The target is a zinc-ribbon domain-containing protein from Bacillales.

Target sequence: MTQTNDKLTCIKCGFEPEYESAEFCMNCGYELDSNYCTNDHCMSRNNGERIPLPSYACFCDGCGSESTYYLDGFISPSNVDRN

Starting antibody Fv, with each chain numbered sequentially: VH: DVQLQESGPSLVKPSQTLSLTCSVTGDSVENGFWSWIRKFPGNRLEYMGYVNNDGIAFYNPSLKSRISITRDTSKNQYYLDLNSVTTEDTATYYCANLPMTYWGQGTLVTVSA VL: DIVLTQSPATLSVTPGNSVSLSCRASQSVSSFLHWYQQKSHESPRLLIKYVSKSESGIPSRFSGSGSGTDFTLSINSVETEDFGMYFCQQTMTVNSTFGGGTKLEIK

All structures and binding outcomes here come from computational prediction, and none has been measured in an experiment.

Q: What happens with heavy Y50P + light S28R + light S31D + light F32N? Heavy Tyr50 grazes target Ser44, light Ser28 hydrogen-bonds to target Glu31, and light Ser31 touches target Thr68 and hydrogen-bonds to Asp72. Light Phe32 lies against target Tyr36, Thr38, Arg50 and Thr68.

A: Affinity is expected to fall sharply, and the starting design remains the template, the best so far on which each candidate is built. No reliable pose emerges. Losing the phenyl ring or placing an acid beside target Asp72 could each be costly.

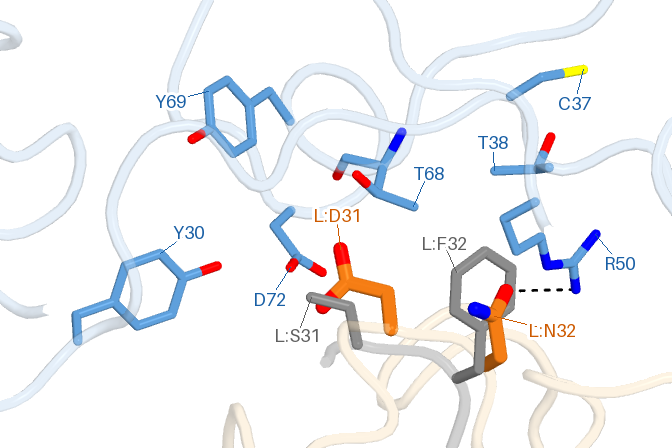
Light F32N + light S31D near target Thr38, Arg50, Thr68 and Asp72, with old side chains gray, new ones orange and target residues blue. Each close-up shows one of several predicted models, with close polar atoms joined by dashes; only those that persist from model to model count as bonds in the text.

Q: How about heavy N53E + light S31G + light F32R + light T91Q? Besides light Ser31 and Phe32, this alters heavy Asn53, which hydrogen-bonds to target His41, and light Thr91, which bonds to target Arg50 through backbone and side chain.

A: The set is predicted to destabilize the complex greatly, leaving its geometry uncertain. An arginine at light 32 may repel target Arg50, though four replacements blur the cause.

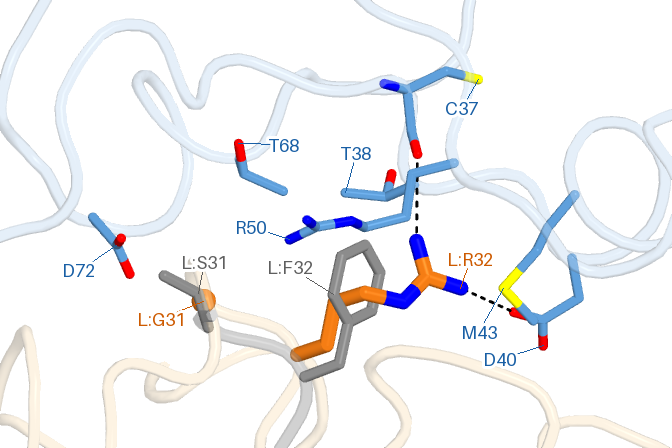
Light F32R + light S31G with target Thr38, Arg50, Thr68 and Asp72.

Q: Light Ser30 rests on target Tyr36, and light Val94 on target Met43. What if they change along with light Ser28 and Phe32, in light S28R + S30W + F32T + V94M?

A: A large reduction in affinity is expected, with no dependable placement of the antibody. Threonine is probably too small to cover the surface under light Phe32.

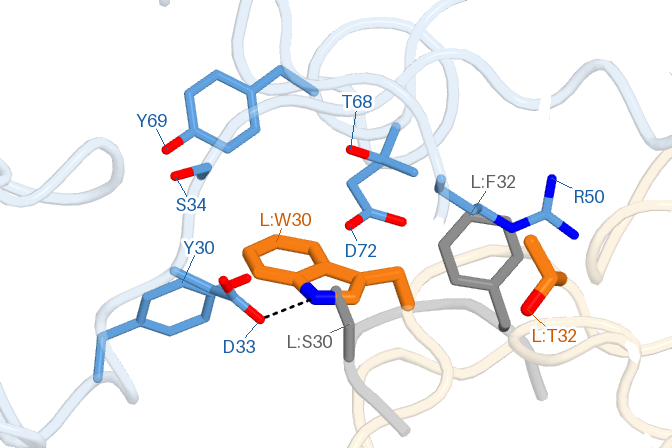
Light S30W + F32T beside target Asp33, Ser34, Arg50 and Thr68.

Q: What follows from heavy F33N + light F32D + light M92F + light T93I? Heavy Phe33 covers target Asp40, His41 and Ser44. Light Met92 shares target Tyr36 and Arg50 with light Phe32, and light Thr93 brushes target Met43.

A: The complex is predicted to be strongly destabilized, and no clear pose forms. A new ring at light 92 apparently cannot make up for the two removed elsewhere.

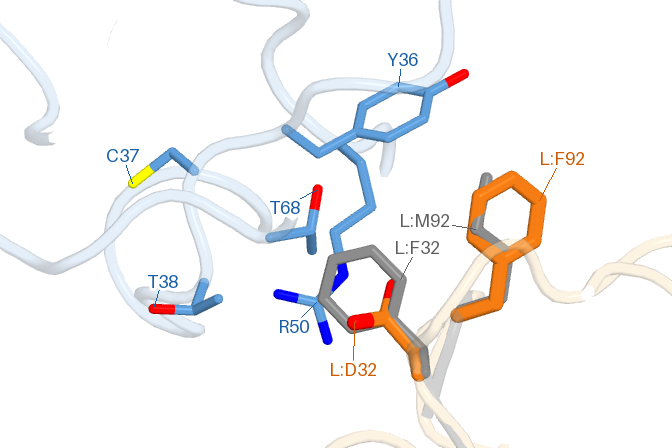
Light F32D + M92F, laid onto the template's pose, near target Tyr36, Thr38 and Arg50.

Q: Heavy Met100, in CDR-H3, has no lasting contact with the target. What does heavy M100L do?

A: Expected affinity is essentially unchanged, so the template keeps methionine. Leucine makes no steady contact either, which likely explains the indifference.

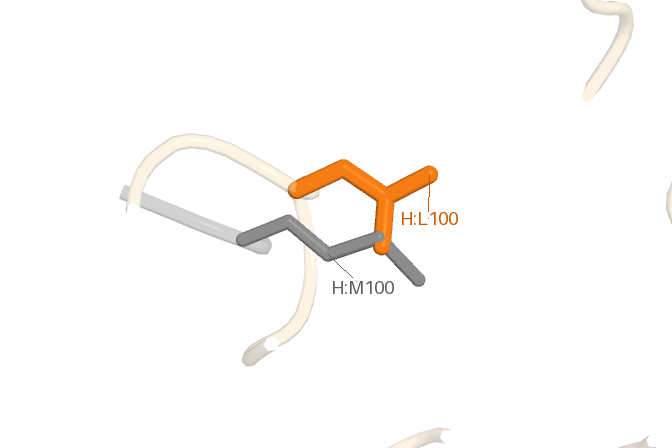
Heavy M100L, with no target residue near enough to draw.

Q: And heavy D54N + light F32H? Heavy Asp54 only skims target His41, while light Phe32 occupies the patch around target Tyr36.

A: This pair is expected to reduce affinity severely, and the binding mode is unresolved. Histidine is aromatic but smaller and more polar than phenylalanine, so it may suit the patch poorly.

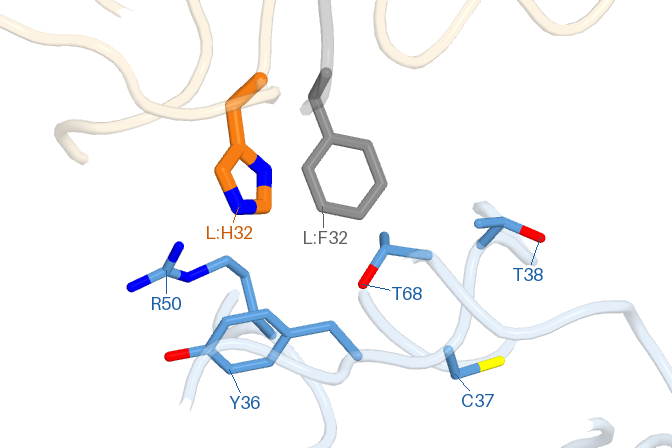
Light F32H among target Tyr36, Thr38, Arg50 and Thr68.

Q: Light Ser30 and Phe32 both touch target Tyr36. What comes of light S30R + F32T?

A: Strong destabilization is predicted, with no trustworthy pose. Every large loss so far involves light Phe32, which casts suspicion on its removal without isolating it.

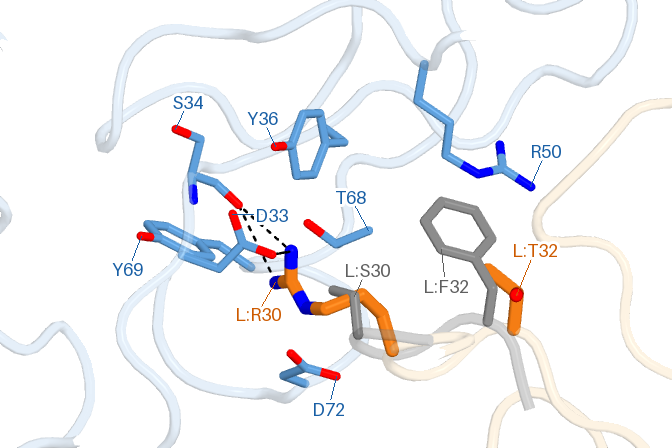
Light S30R + F32T near target Asp33, Tyr36, Arg50 and Thr68.

Q: What about light Y50H + V94M? Light Tyr50, in CDR-L2, lies on target Thr38 and Leu71 and hydrogen-bonds to the Thr38 backbone. Light Val94 touches target Met43.

A: Predicted stability is about level, and the template stays. Light His50 keeps the packing but loses the hydrogen bond, light Met94 also reaches target Gly48, and light Lys53 gains a bond to the target Leu71 backbone. Gains and losses may cancel.

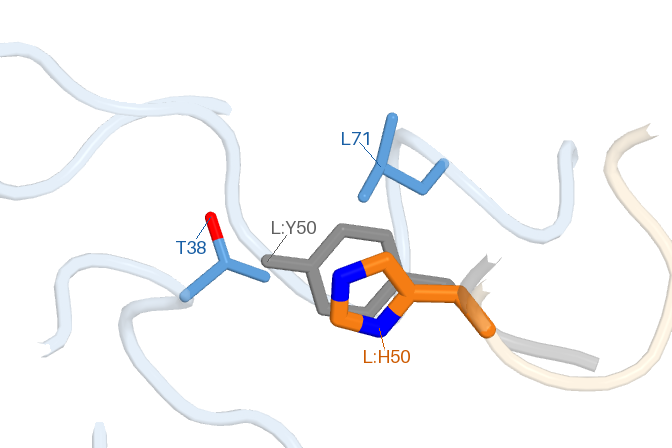
Light Y50H with target Thr38 and Leu71.

Q: How does heavy F33Y + light S28R + light T91G + light V94H fare? Heavy Phe33 sits on the target helix bearing Asp40, His41 and Ser44. Light Ser28, Thr91 and Val94 meet target Glu31, Arg50 and Met43, respectively.

A: This candidate is expected to enhance affinity and becomes the template. Light Arg28 forms a salt bridge with target Glu31 and a hydrogen bond to the target Leu32 backbone. Light His94 touches target Met43 and Gly48, bonding to the latter backbone to backbone, while light Gly91 keeps only the backbone bond to target Arg50.

Heavy Tyr33 stays on target His41 and Ser44, heavy Leu98 takes up target Asp40, and heavy Tyr50 bonds to target Ser44. Heavy Asn53 lets go of target His41, and light Ser67 of target Tyr30. The charge pair and new backbone bonds plausibly help, but no single replacement can be credited.

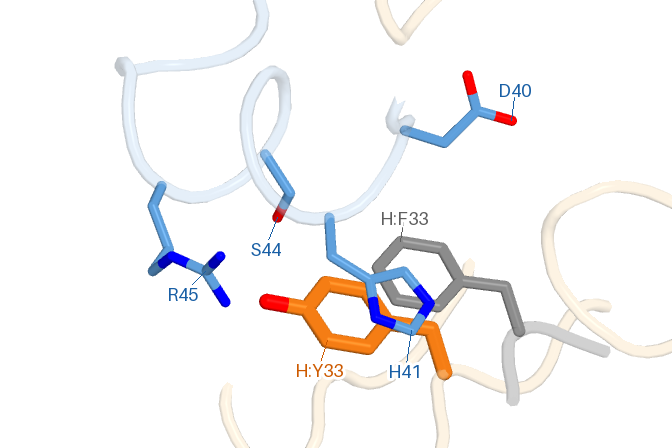
Heavy F33Y against target Asp40, His41, Ser44 and Arg45.

Q: Heavy Asn52 grazes target Ser44, and light Ser30 now bonds to target Asp33 while touching Tyr36. What is the effect of heavy N52D + light S30N?

A: Little change in affinity is expected, and neither is kept. Heavy Asp52 remains marginal. Light Asn30 retains serine's contacts, adding packing on target Asp33 and a bond to the Ser34 backbone, and light Arg28 gains a salt bridge to target Asp33. These polar contacts may only repay the cost of displacing water.

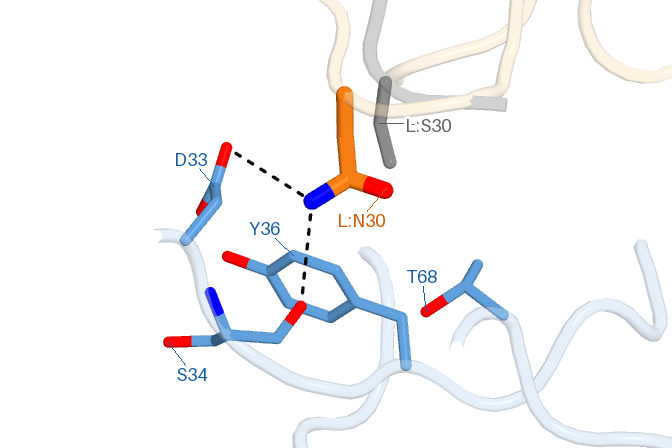
Light S30N beside target Asp33, Ser34 and Tyr36.

Q: What of heavy Y33S + light R28H + light F32W + light T93M? In order, the old residues pack against target His41 and Ser44, pair with target Glu31, cover the target Tyr36 patch, and brush target Met43 and Gly48.

A: Together they are predicted to destabilize the complex severely, with no credible pose. Tryptophan may be too bulky, but losing the heavy Tyr33 ring and light Arg28 could also be responsible.

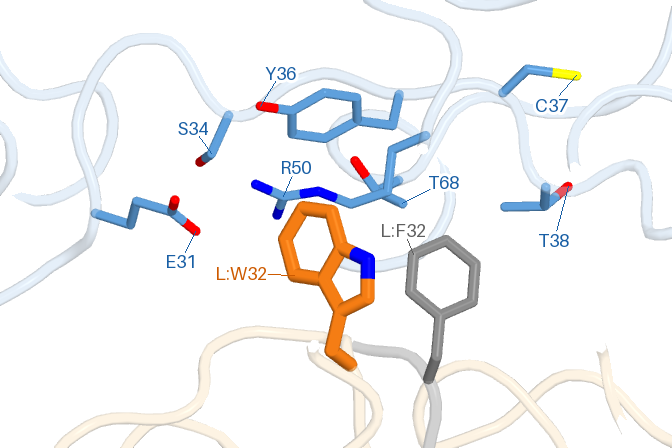
Light F32W among target Tyr36, Thr38, Arg50 and Thr68.

Q: Heavy Leu98 leans on target Asp40 and bonds through its backbone to target His41. Light Lys53 touches target Leu71 and bonds to its backbone. Where does heavy L98Q + light K53W lead?

A: Expected affinity drops steeply. Heavy Gln98 hydrogen-bonds to target Asp40, and light Trp53 preserves lysine's contacts. New bonds reach target His41, Ser44 and Arg50, but heavy Tyr50 leaves target Ser44 and light His94 loses its bond to target Gly48. Lost leucine packing may matter, although the contacts do not readily explain so large a drop.

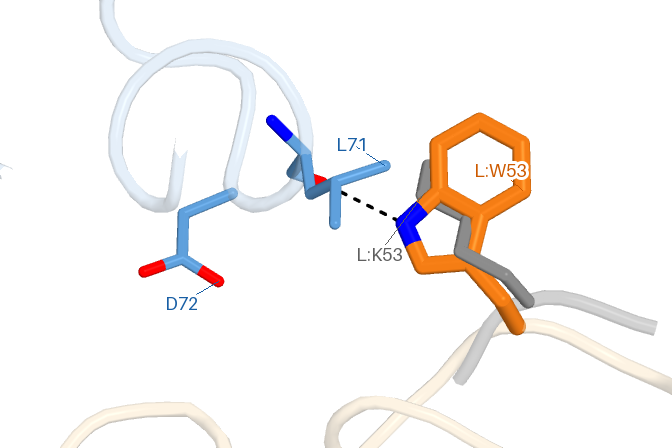
Light K53W next to target Leu71 and Asp72.

Q: What does light F32L do alone, where the ring meets target Tyr36, Thr38, Arg50 and Thr68?

A: It is expected to reduce affinity drastically, and no settled pose remains. Here the position is isolated, and hydrophobicity is evidently insufficient. Since the candidates carrying histidine or tryptophan also fare poorly, the patch probably needs a flat, nonpolar ring of phenylalanine's size.

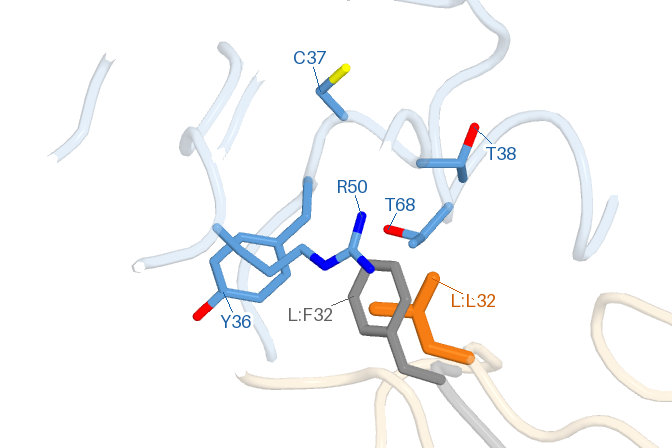
Light F32L facing target Tyr36, Thr38, Arg50 and Thr68.

Q: Light Ser31 touches target Thr68 and hydrogen-bonds to Asp72, both helical residues. What happens with light S31K?

A: The replacement is predicted to stabilize the complex and enters the template. Light Lys31 lies along both residues and forms a salt bridge with target Asp72. Heavy Tyr33 gains bonds to target Ser44 and the His41 backbone as heavy Tyr50 leaves that serine. A long, positive side chain reaching an acid is the likely benefit.

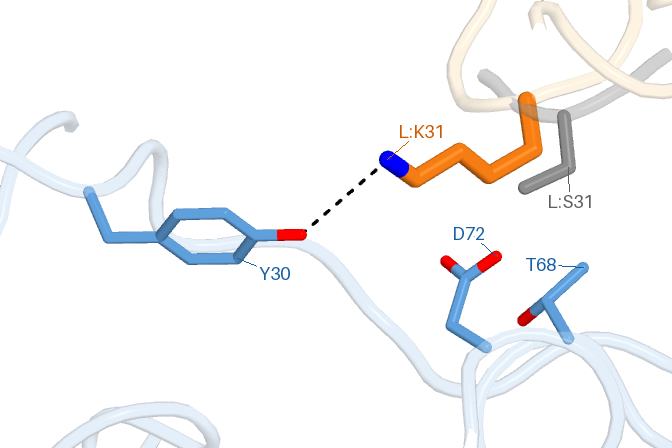
Light S31K with target Tyr30, Thr68 and Asp72.

Q: And heavy G32D + P99D? Heavy Gly32, in CDR-H1, has no steady partner, and heavy Pro99, in CDR-H3, only just reaches target Asp40.

A: Enhanced affinity is expected, so both join the template. Heavy Asp32 hydrogen-bonds to target His41, while heavy Asp99 stays peripheral. Heavy Tyr50 regains target Ser44, heavy Tyr33 loses its recent hydrogen bonds, and heavy Leu98 trades its backbone bond to target His41 for packing. The aspartate–histidine bond is a plausible cause, but removing proline may also help the loop settle.

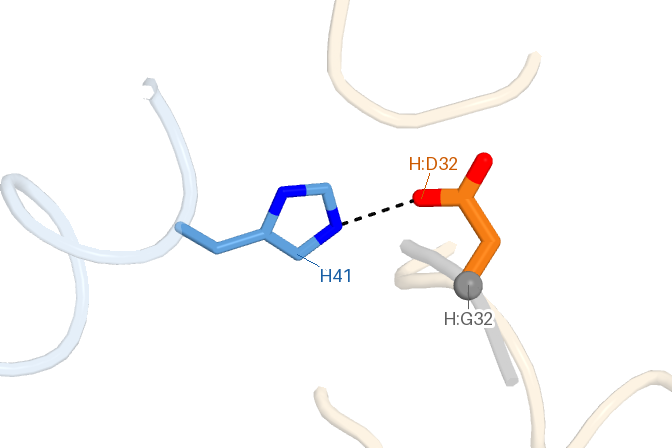
Heavy G32D beside target His41.

Q: Light Tyr50 still holds target Thr38 and Leu71, whereas light Val51 has no regular contact. How does light Y50L + V51I compare?

A: It is predicted to destabilize the complex and is set aside. Light Leu50 merely touches target Thr38, light Ile51 stays uninvolved, and light Lys53 loses its bond to target Leu71. Heavy Asn52 and Phe58 replace heavy Tyr50 at target Ser44. Leucine probably lacks the reach that tyrosine or histidine has across this surface.

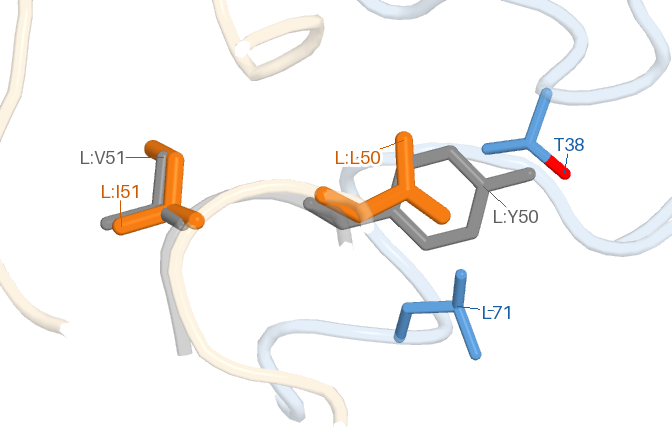
Light Y50L + V51I near target Thr38 and Leu71.

Q: Heavy Met100 still lacks a steady target contact. What does heavy M100L do in the present template?

A: Predicted stability again hardly moves, and methionine stays. Leucine finds no partner, suggesting that this position remains outside the interface.

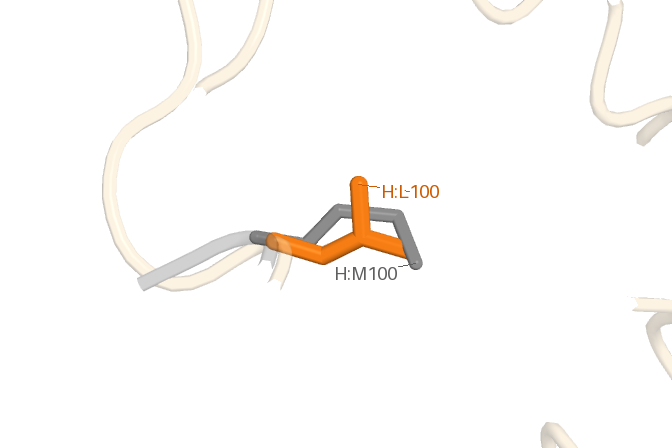
Heavy M100L, with no target residue within drawing distance.

Q: What results from heavy D32G + heavy Y50W + light F32R + light T93K? Heavy Asp32 and Tyr50 bond to target His41 and Ser44, respectively. Light Phe32 covers the target Tyr36 patch, and light Thr93 skims target Met43 and Gly48.

A: The candidate is expected to reduce affinity greatly, with no reliable pose, and the template stands. Losing light Phe32 could suffice, and disturbing the heavy-chain hydrogen bonds may add to the cost.

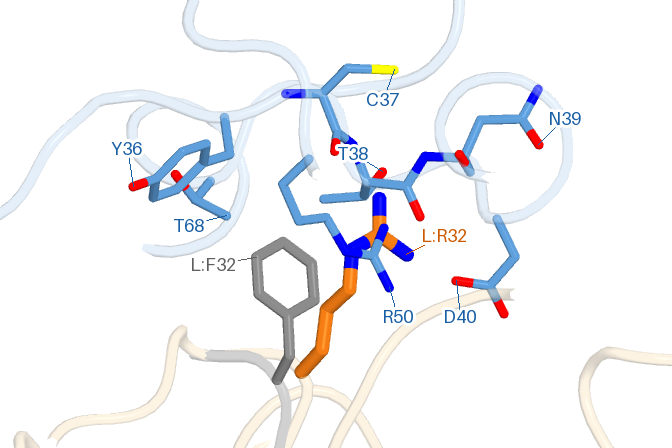
Light F32R, laid onto the template's pose, near target Tyr36, Thr38, Arg50 and Thr68.

The best design carries heavy G32D + F33Y + P99D and light S28R + S31K + T91G + V94H. Its interface is modelled with confidence, and its predicted affinity is far above that of the start.

Final sequence: VH: DVQLQESGPSLVKPSQTLSLTCSVTGDSVENDYWSWIRKFPGNRLEYMGYVNNDGIAFYNPSLKSRISITRDTSKNQYYLDLNSVTTEDTATYYCANLDMTYWGQGTLVTVSA VL: DIVLTQSPATLSVTPGNSVSLSCRASQRVSKFLHWYQQKSHESPRLLIKYVSKSESGIPSRFSGSGSGTDFTLSINSVETEDFGMYFCQQGMTHNSTFGGGTKLEIK

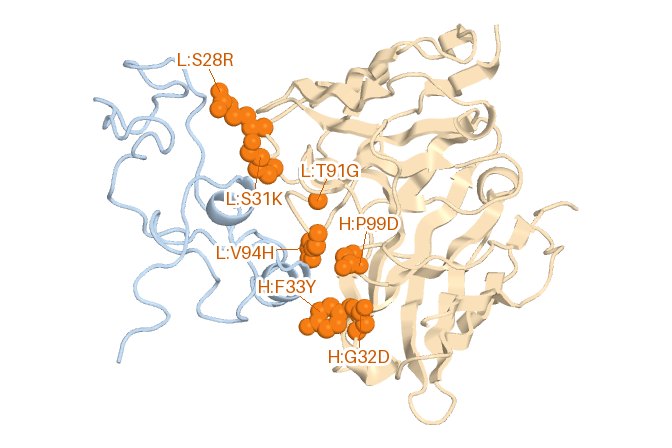
The whole final complex, with the target pale blue, the binder pale orange and side chains that differ from the start as orange spheres.

For this target, the predictions favor phenylalanine at light 32 above all, set against target Tyr36, Thr38, Arg50 and Thr68, with light Met92 alongside. They favor positive side chains facing the nearby acids: lysine at light 31 for target Asp72 and, on evidence from a combined change, arginine at light 28 for target Glu31. A ring at light 50 spans target Thr38 and Leu71, while the backbones of light 91 and 94 bond to target Arg50 and Gly48.

On the target helix bearing Asp40, His41 and Ser44, the favored arrangement combines packing from heavy Tyr33 and Leu98 with hydrogen bonds from heavy Asp32 and Tyr50, though none is tested alone. The predictions argue against replacing light Phe32 and, less directly, against leucine at light 50, an acid at light 31, or glutamine at heavy 98 paired with tryptophan at light 53.